Biochemist: The target is a DUF2442 domain-containing protein from Bacillota: MAKISYVATCADPEGGTLGTLLDIHFHNGQVLLLSLKSKQDDPDFLRLYRNGKLSFPETDGEGIYWRDGPRLSLSEVMEMARET

The starting antibody Fv, numbered sequentially along each chain, is: VH: QVQLVQSGAEVKKPGSSVKVSCKASGGTFSNLGISWVRQAPGQGLEWMGWINAKFDVTNYAQKFQGRVIITADESSNTAYMELNSLKSEDTAVYYCAKYTAKIRIVDLNSELELKQIWGQGTMVTVSS VL: DIVLTQTPLSLPVSLGDQASISCRSSQSLLELNQTEDLHWYLQKPGQSPKLLIYKVSNRASGVPDRFSGSGSGTDFTLKISRVEAEDLGVYFCSQLLSNGIQTFGAGTKLELK

Computed backbone of the complex, before any changes:
Amino acid sequence: MAKISYVATCADPEGGTLGTLLDIHFHNGQVLLLSLKSKQDDPDFLRLYRNGKLSFPETDGEGIYWRDGPRLSLSEVMEMARET
Amino acid sequence: QVQLVQSGAEVKKPGSSVKVSCKASGGTFSNLGISWVRQAPGQGLEWMGWINAKFDVTNYAQKFQGRVIITADESSNTAYMELNSLKSEDTAVYYCAKYTAKIRIVDLNSELELKQIWGQGTMVTVSS
Amino acid sequence: DIVLTQTPLSLPVSLGDQASISCRSSQSLLELNQTEDLHWYLQKPGQSPKLLIYKVSNRASGVPDRFSGSGSGTDFTLKISRVEAEDLGVYFCSQLLSNGIQTFGAGTKLELK
């Protein structure tokens, strides 16, 4: 499984439940736009959304995390992508 | 197909308020995310604000901050835009709009198909 | 606030001409840790605006391939390879932020000479 190179955000065009898509770039050059719809009822993600920090994800190559916030493992990312 | 149907035209006096409705129908969606855009006669498009109805989160254009209130009723799939302290320069067609999107993933590459649906517009005329 | 500056404001053409419309943003979305959500709309006379191009270069459903978008950072361009009568109207660029805030350029009127 390719490791994550960097992660950015873009607007969820539907205005989605959290307003943001993750724009995930892998070391092999592939790009995944990931919906956060499955997290719409998660209190940690709602807090990030309400305080404007959801747009600032970070990566360690094997997951995506927010400072003082939740983490998504690469397997969780892939499961969320399949649900889309 | 999702449709946005707006309330009818209104004639208002300066200093009064108007409340325009926008009902979404003809589909199933998990969130009523609605933008409001106006267009004065012969002028360009002017974004006023939007709402994420599920979380009651709104953002307004600076120009309208303090005069506009955007709300929604999830149970009726209806959003509302209220503009207070009307002036003659508020004479415009007021639109609501909503995006719909599909994201498909093939070998870690995303394909996005985006559509946008606009209401028919509501003419608001402000005159003495 | 992001300001979008469109040039030209009026673009007279003959049918069959190429047309090119510029949109310049006062701030790159990359500075906000966002990918580029620059959209183009066409408003024909008497109609609501319609989404034409989204995310810089993607044609909306039903948009002919004579329309193309390009650019990055702060400079974006819409091109029409061969203008047809149905292309006449006002073109707007727009940026959409992840918090739902949107801005529009002032518009470019594509009209016959």
């Amino acid at each position: 499984m390719a490791k994550i190179s960097y992660v950015a955000t873009c607007a969820d065009p539907e205005g989605g439940t959290l307003g943001t898509l993750l724009d995930i770039h892998f070391h092999n050059g592939q790009v995944l736009l990931l919906s956060l719809k499955s997290k719409q009822d998660d209190p940690d993600f709602l807090r990030l959304y309400r305080n404007g920090k959801l747009s600032f994800p970070e990566t360690d190559g094997e997951g995506i995390y927010w400072r003082d916030g939740p983490r998504l493992s690469l397997s969780e990312v892939m499961e969320m992508a399949r649900e889309t | 197909q999702v449709q946005l149907v707006q309330s009818g035209a209104e004639v208002k006096k300066p200093g009064s308020s108007v409340k325009v409705s926008c009902k979404a129908s003809g589909g199933t969606f998990s969130n009523l995310g609605i933008s409001w855009v106006r267009q004065a006669p012969g002028q360009g498009l002017e974004w006023m604000g939007w709402i994420n109805a599920k979380f009651d989160v709104t953002n307004y254009a600076q120009k309208f901050q303090g005069r506009v209130i955007i709300t929604a009723d999830e149970s009726s799939n209806t959003a509302y835009m209220e503009l207070n302290s009307l002036k003659s320069e508020d004479t415009a067609v007021y639109y609501c709009a909503k995006y719909t999107a599909k994201i498909r993933i093939v070998d870690l590459n995303s394909e996005l198909e985006l559509k946008q649906i606009w209401g028919q517009g509501t003419m608001v005329t402000v005159s003495s | 606030d992001i300001v979008l500056t469109q040039t030209p404001l009026s673009l007279p053409v003959s049918l069959g001409d190429q047309a090119s419309i510029s949109c310049r943003s006062s701030q790159s979305l990359l500075e906000l840790n966002q990918t580029e959500d620059l959209h183009w709309y066409l408003q024909k006379p008497g109609q609501s605006p319609k989404l034409l191009i989204y995310k810089v270069s993607n044609r909306a459903s039903g948009v002919p391939d004579r329309f193309s978008g390009s650019g990055s950072g702060t400079d974006f361009t819409l091109k029409i390879s061969r203008v047809e009568a149905e292309d006449l109207g006002v073109y707007f660029c727009s940026q959409l932020l992840s918090n739902g805030i949107q801005t529009f350029g002032a518009g470019t009127k594509l009209e016959l000479k």

Structural biologist: Every structure and binding change here is a computational prediction, not a measurement.

Biochemist: Assess whether heavy S30->E with heavy V57->M damages binding.

Structural biologist: It doesn't; predicted binding is stable. In CDR-H1, heavy E30 forms a salt bridge with target K37, which serine only grazed. In CDR-H2, the longer M57 keeps valine's contact with target Y49 and reaches R50. Together they bring no clear gain, so neither is kept.

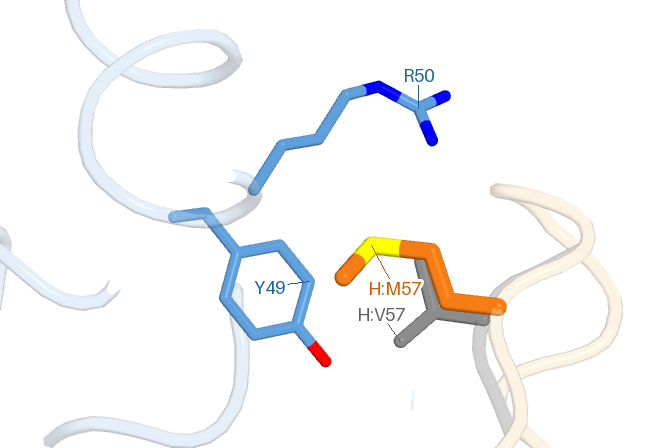
Heavy V57->M beside target Y49 and R50, with the old side chain gray, the new one orange and target residues blue. In every panel, a dashed line is a polar contact in that particular model; the text goes by what most predictions agree on, which may be fewer bonds.

Biochemist: What happens if we go with heavy L114->I?

Structural biologist: Predicted binding is roughly unchanged. This CDR-H3 leucine rests against target P13, while isoleucine finds no lasting partner. Nearby gains and losses may cancel: heavy I103 picks up target L33, while heavy I105 leaves target L32. Leucine stays.

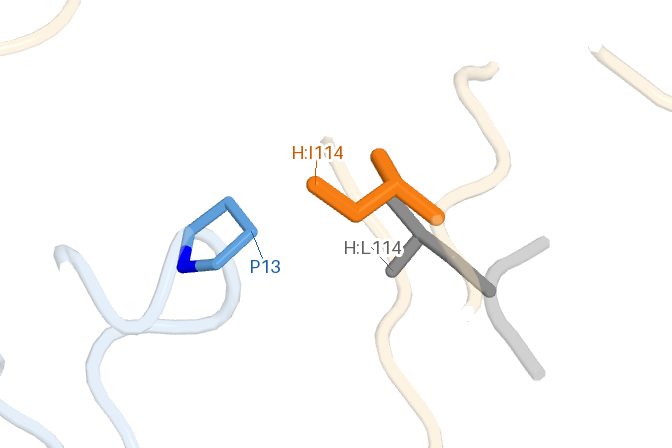
Heavy L114->I near target P13.

Biochemist: What does light D37->S do to affinity?

Structural biologist: It sharply lowers predicted affinity. The CDR-L1 aspartate hydrogen-bonds to the backbone of target A11. Serine may be too short to do so, but the complex cannot be modelled reliably enough to tell.

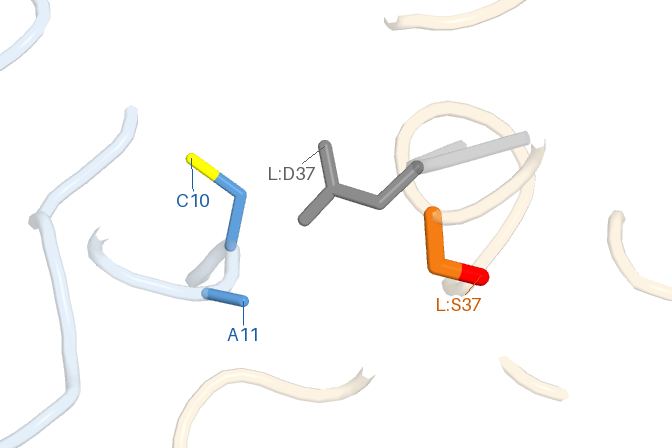
Light D37->S laid onto the earlier design's pose, near target C10 and A11.

Biochemist: Describe the change in predicted affinity from heavy D107->A with heavy L114->D.

Structural biologist: It falls steeply, and no dependable binding arrangement emerges. Heavy D107 bonds to target Q30 through its own backbone, which alanine could also offer. D114 puts a charge where leucine met the nonpolar ring of target P13. That may be costly, but the effects can't be separated.

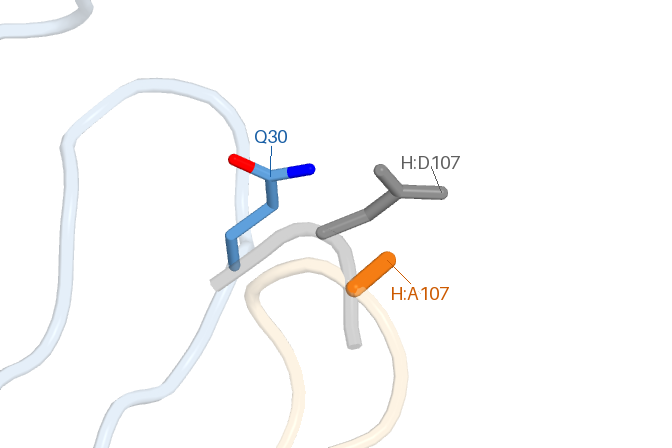
Heavy D107->A near target Q30.

Biochemist: Where does the heavy S110->V candidate land relative to the best design so far?

Structural biologist: Far below it in the predictions, with its placement uncertain. This CDR-H3 serine pairs backbone to backbone with target V31, touches L32 and L33, and hydrogen-bonds to the L33 backbone. Valine lacks the hydroxyl, and its branch may crowd that close pairing.

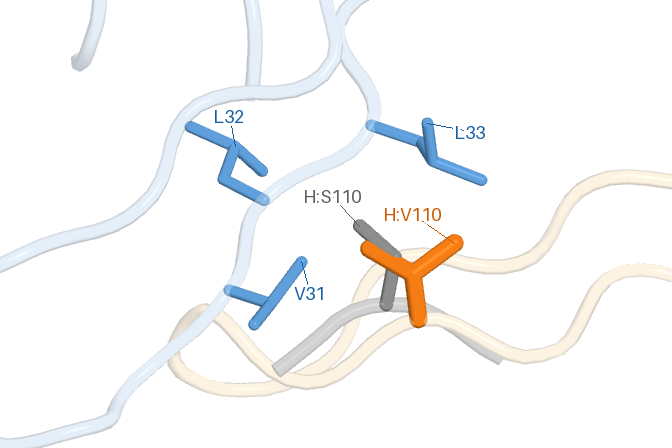
Heavy S110->V by target V31, L32 and L33.

Biochemist: Does heavy N52->D with light S98->L bring stronger binding?

Structural biologist: Yes, much stronger binding is predicted. In CDR-H2, heavy D52 retains asparagine's hydrogen bond to target Y49, contacts G15 and bonds to the G16 backbone, a natural partner for a carboxylate. In CDR-L3, light L98 trades serine's hydrogen bond to target S55 for a broad fit against T9, A11, T20 and S55. Heavy W50 also engages target P13. Either substitution could drive the gain, and both carry forward.

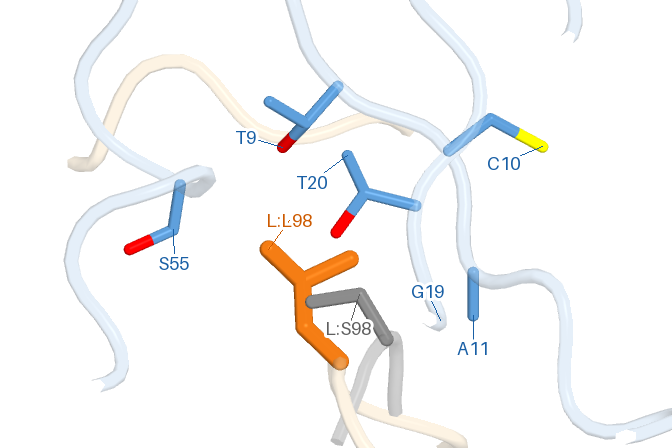
Light S98->L among target T9, A11, T20 and S55.

Biochemist: Assess whether heavy A101->I damages binding.

Structural biologist: It doesn't; predicted binding improves. This CDR-H3 position keeps its backbone hydrogen bond to target E14, and the larger side chain now lies against D12, probably filling space alanine left empty. Heavy K98 also gains a bond to the target E14 backbone. I101 is kept.

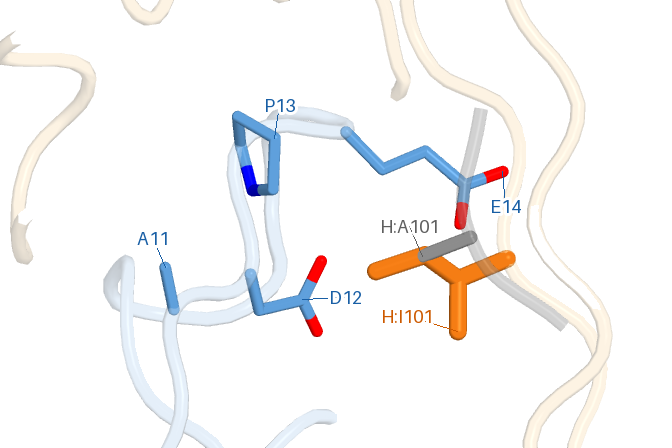
Heavy A101->I alongside target D12, P13 and E14.

Biochemist: What happens if we go with light N33->Q?

Structural biologist: Nothing much; modelled binding holds. Both amides leave this CDR-L1 position's backbone bonded to target T9. Glutamine gives up contact with target A8 but bonds to the backbones of V7 and P57, apparently an even trade. Asparagine stays.

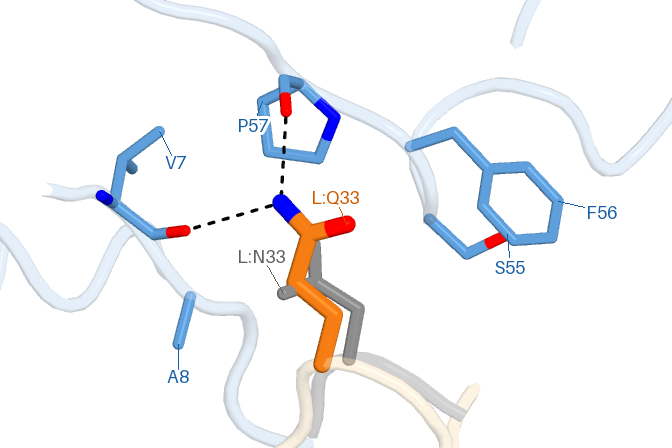
Light N33->Q near target V7, A8 and P57.

Biochemist: What does heavy L112->K do to affinity?

Structural biologist: It raises predicted affinity. The CDR-H3 leucine touched target L33; lysine instead lies along C10 and hydrogen-bonds to the A11 backbone. A long chain ending in a donor seems to suit this spot. Although heavy I101 loses its bond to target E14, this becomes the best design so far.

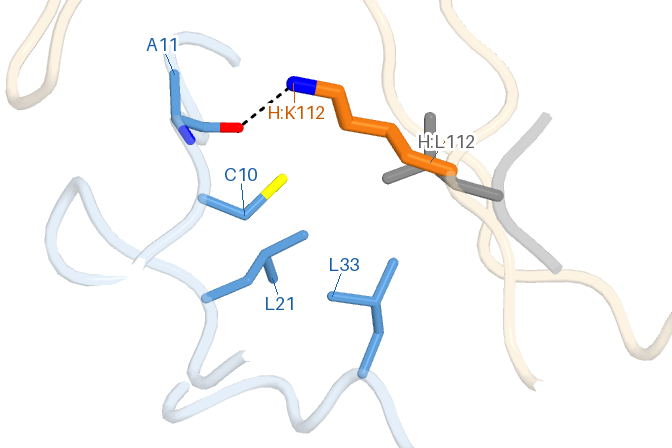
Heavy L112->K with target C10, A11, L21 and L33.

Biochemist: Describe the change in predicted affinity from heavy V57->T with heavy N109->H.

Structural biologist: It drops a long way, leaving no trustworthy model of the complex. Threonine adds polarity where heavy V57 met the ring of target Y49. Histidine may not reproduce the bond from heavy N109, in CDR-H3, to the target V31 backbone. Either could be responsible.

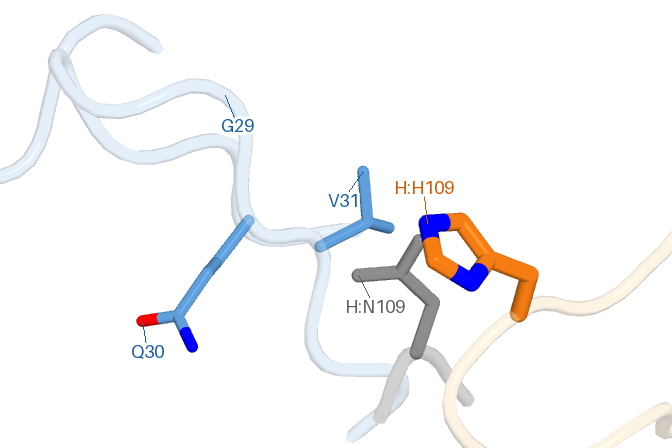
Heavy N109->H near target G29, Q30 and V31.

Biochemist: Where does light L96->F land?

Structural biologist: Far below the best design so far, as computed. The CDR-L3 leucine fits against target A11 and P13, whereas phenylalanine keeps only P13. Heavy W50 also loses its packing against that proline, suggesting that the bulkier ring disturbs a shared site.

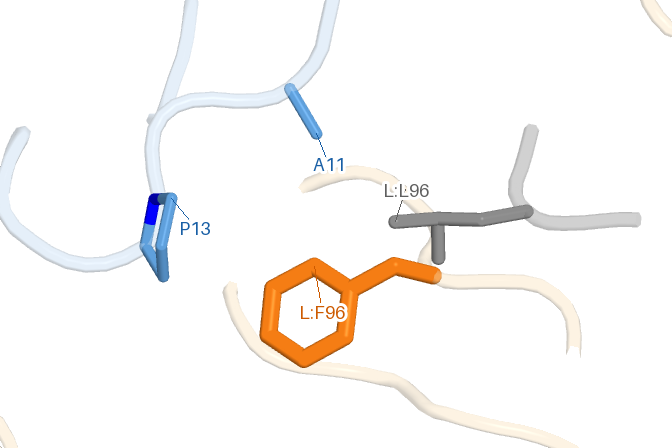
Light L96->F beside target A11 and P13.

Biochemist: Does light E36->H bring stronger binding?

Structural biologist: No, predicted binding weakens greatly, and the candidate has no reliable placement. This CDR-L1 glutamate has no persistent target partner, so the contacts don't explain the loss.

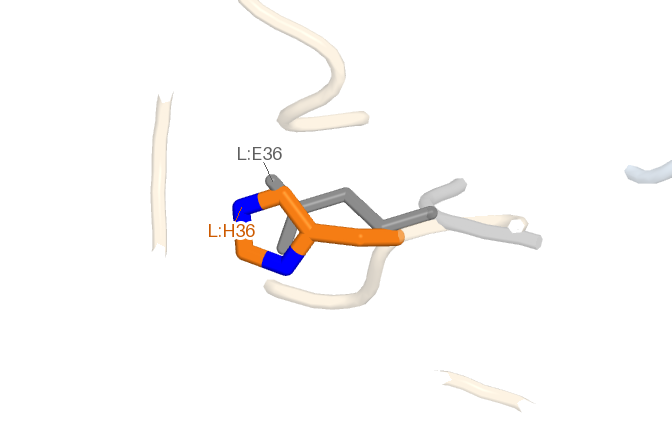
Light E36->H laid onto the earlier design's pose, with no target residue close enough to draw.

Biochemist: Assess whether heavy D52->L with light N33->D damages binding.

Structural biologist: It does; predicted binding suffers badly, and the arrangement is uncertain. Leucine cannot make heavy D52's side-chain hydrogen bonds to target G16 and Y49. Aspartate lacks the amide donor that light N33 presumably offers the target V7 backbone. Both are plausible causes, and neither is isolated.

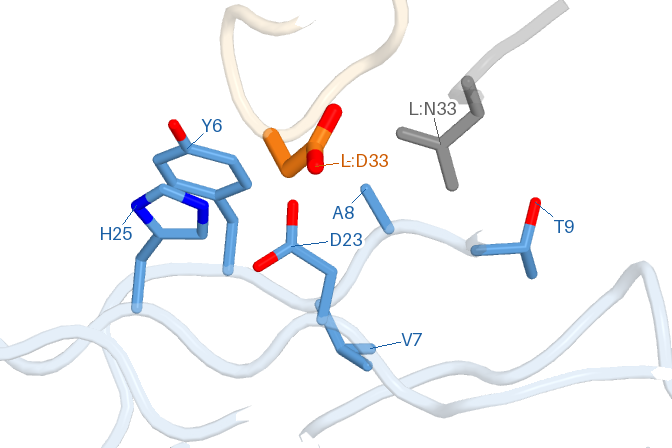
Light N33->D laid onto the earlier design's pose, near target V7, A8, T9 and D23.

Biochemist: What happens if we go with heavy G33->Y?

Structural biologist: Predicted binding gets much weaker. The CDR-H1 glycine pairs its backbone with that of target E14. Tyrosine touches target P13 and E14 and bonds to the E14 backbone, but the original pairing goes. Heavy W50 also loses target P13, and heavy D52 loses G15. The ring probably wedges this loop away from its partners.

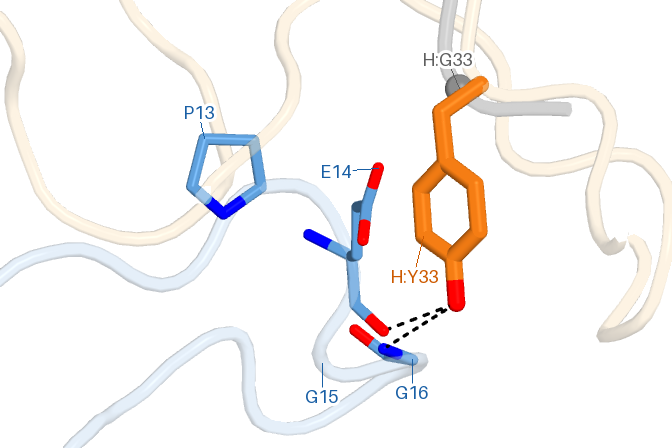
Heavy G33->Y by target P13 through G16, with the old binder laid onto the new pose.

Biochemist: What does heavy G33->Y do together with heavy I103->F?

Structural biologist: It greatly lowers predicted affinity, with no convincing bound structure. Heavy I103, in CDR-H3, nestles against target L21 and L33, where an aromatic ring might fit differently. But Y33 alone is already very costly, so this says little about F103.

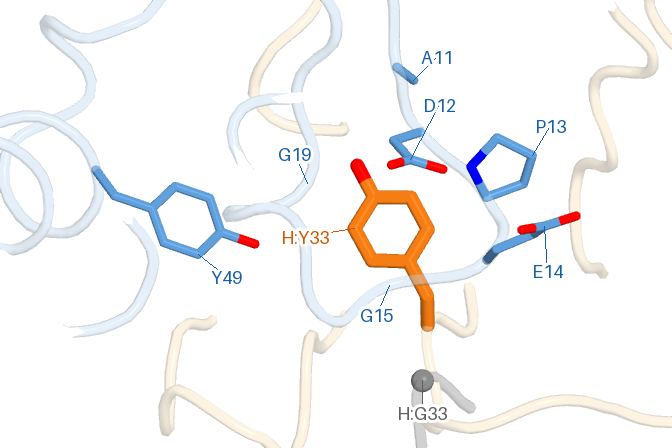
Heavy G33->Y near target P13, E14, G15 and Y49.

Biochemist: Describe the change in predicted affinity from heavy S110->T.

Structural biologist: It falls sharply. Threonine still touches target L33 but loses the V31 pairing, the L32 contact and the bond to the L33 backbone. Keeping a hydroxyl isn't enough. Threonine and valine both branch next to the backbone, which suggests there is too little room for that shape.

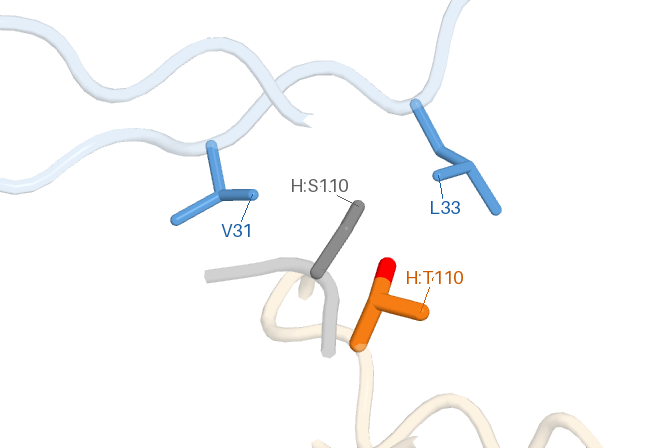
Heavy S110->T by target V31 and L33, with the old binder laid onto the new pose.

Biochemist: Where does heavy W50->L land?

Structural biologist: Far below the best design so far in predicted binding. The CDR-H2 tryptophan both covers target P13 and hydrogen-bonds to its backbone. Leucine, smaller and without a side-chain donor, makes no stable target contact. Light N99 also loses its backbone pairing with target G19.

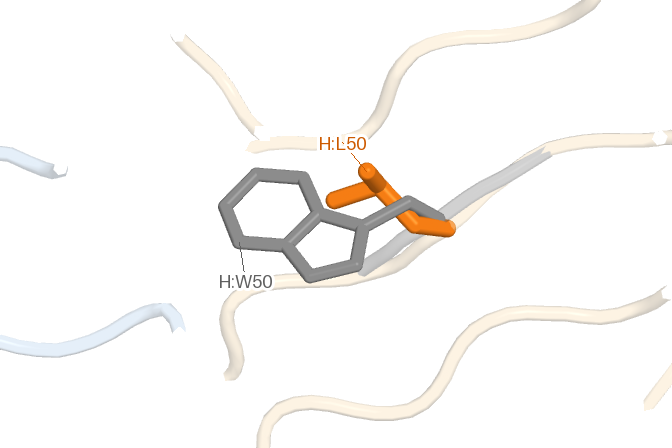
Heavy W50->L with the old binder laid onto the new pose and no target residue close enough to draw.

Biochemist: Which design is best overall?

Structural biologist: The one carrying heavy N52->D, A101->I and L112->K with light S98->L. It is predicted to bind far better than the start, with a confidently modelled interface: VH: QVQLVQSGAEVKKPGSSVKVSCKASGGTFSNLGISWVRQAPGQGLEWMGWIDAKFDVTNYAQKFQGRVIITADESSNTAYMELNSLKSEDTAVYYCAKYTIKIRIVDLNSEKELKQIWGQGTMVTVSS VL: DIVLTQTPLSLPVSLGDQASISCRSSQSLLELNQTEDLHWYLQKPGQSPKLLIYKVSNRASGVPDRFSGSGSGTDFTLKISRVEAEDLGVYFCSQLLLNGIQTFGAGTKLELK

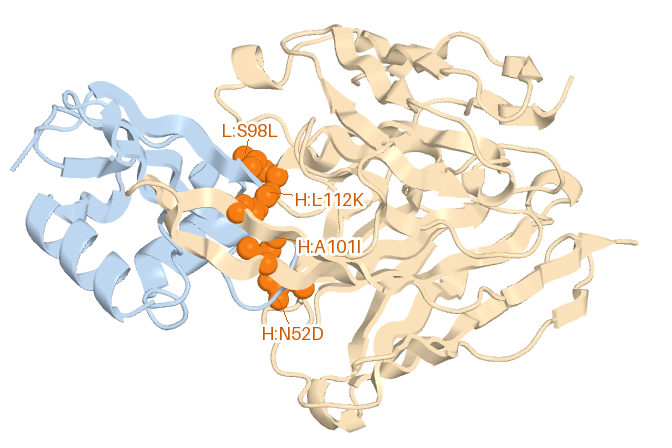
The final complex, with the target pale blue, the binder pale orange and side chains that differ from the start as orange spheres.

Biochemist: What does this target want from a binder?

Structural biologist: The predictions favor a close fit along target T9 through G16, with hydrogen bonds to its backbone. That means glycine at heavy 33, tryptophan at heavy 50, isoleucine at heavy 101, lysine at heavy 112 and leucine at light 96. Aspartate at heavy 52 and leucine at light 98 are favored as a pair. Light 33 accepts either amide, and light D37 and E36 are best retained.

Elsewhere, the models place nonpolar heavy F55 and V57 against target Y49, while heavy I103, N109 and a small serine at 110 hold the strands carrying target L21 and V31 through L33. They disfavor aromatic bulk at heavy 33 or light 96, branching at heavy 110, and giving up the dual role of heavy W50. Extra contacts alone don't ensure a predicted gain, especially when they displace backbone pairing.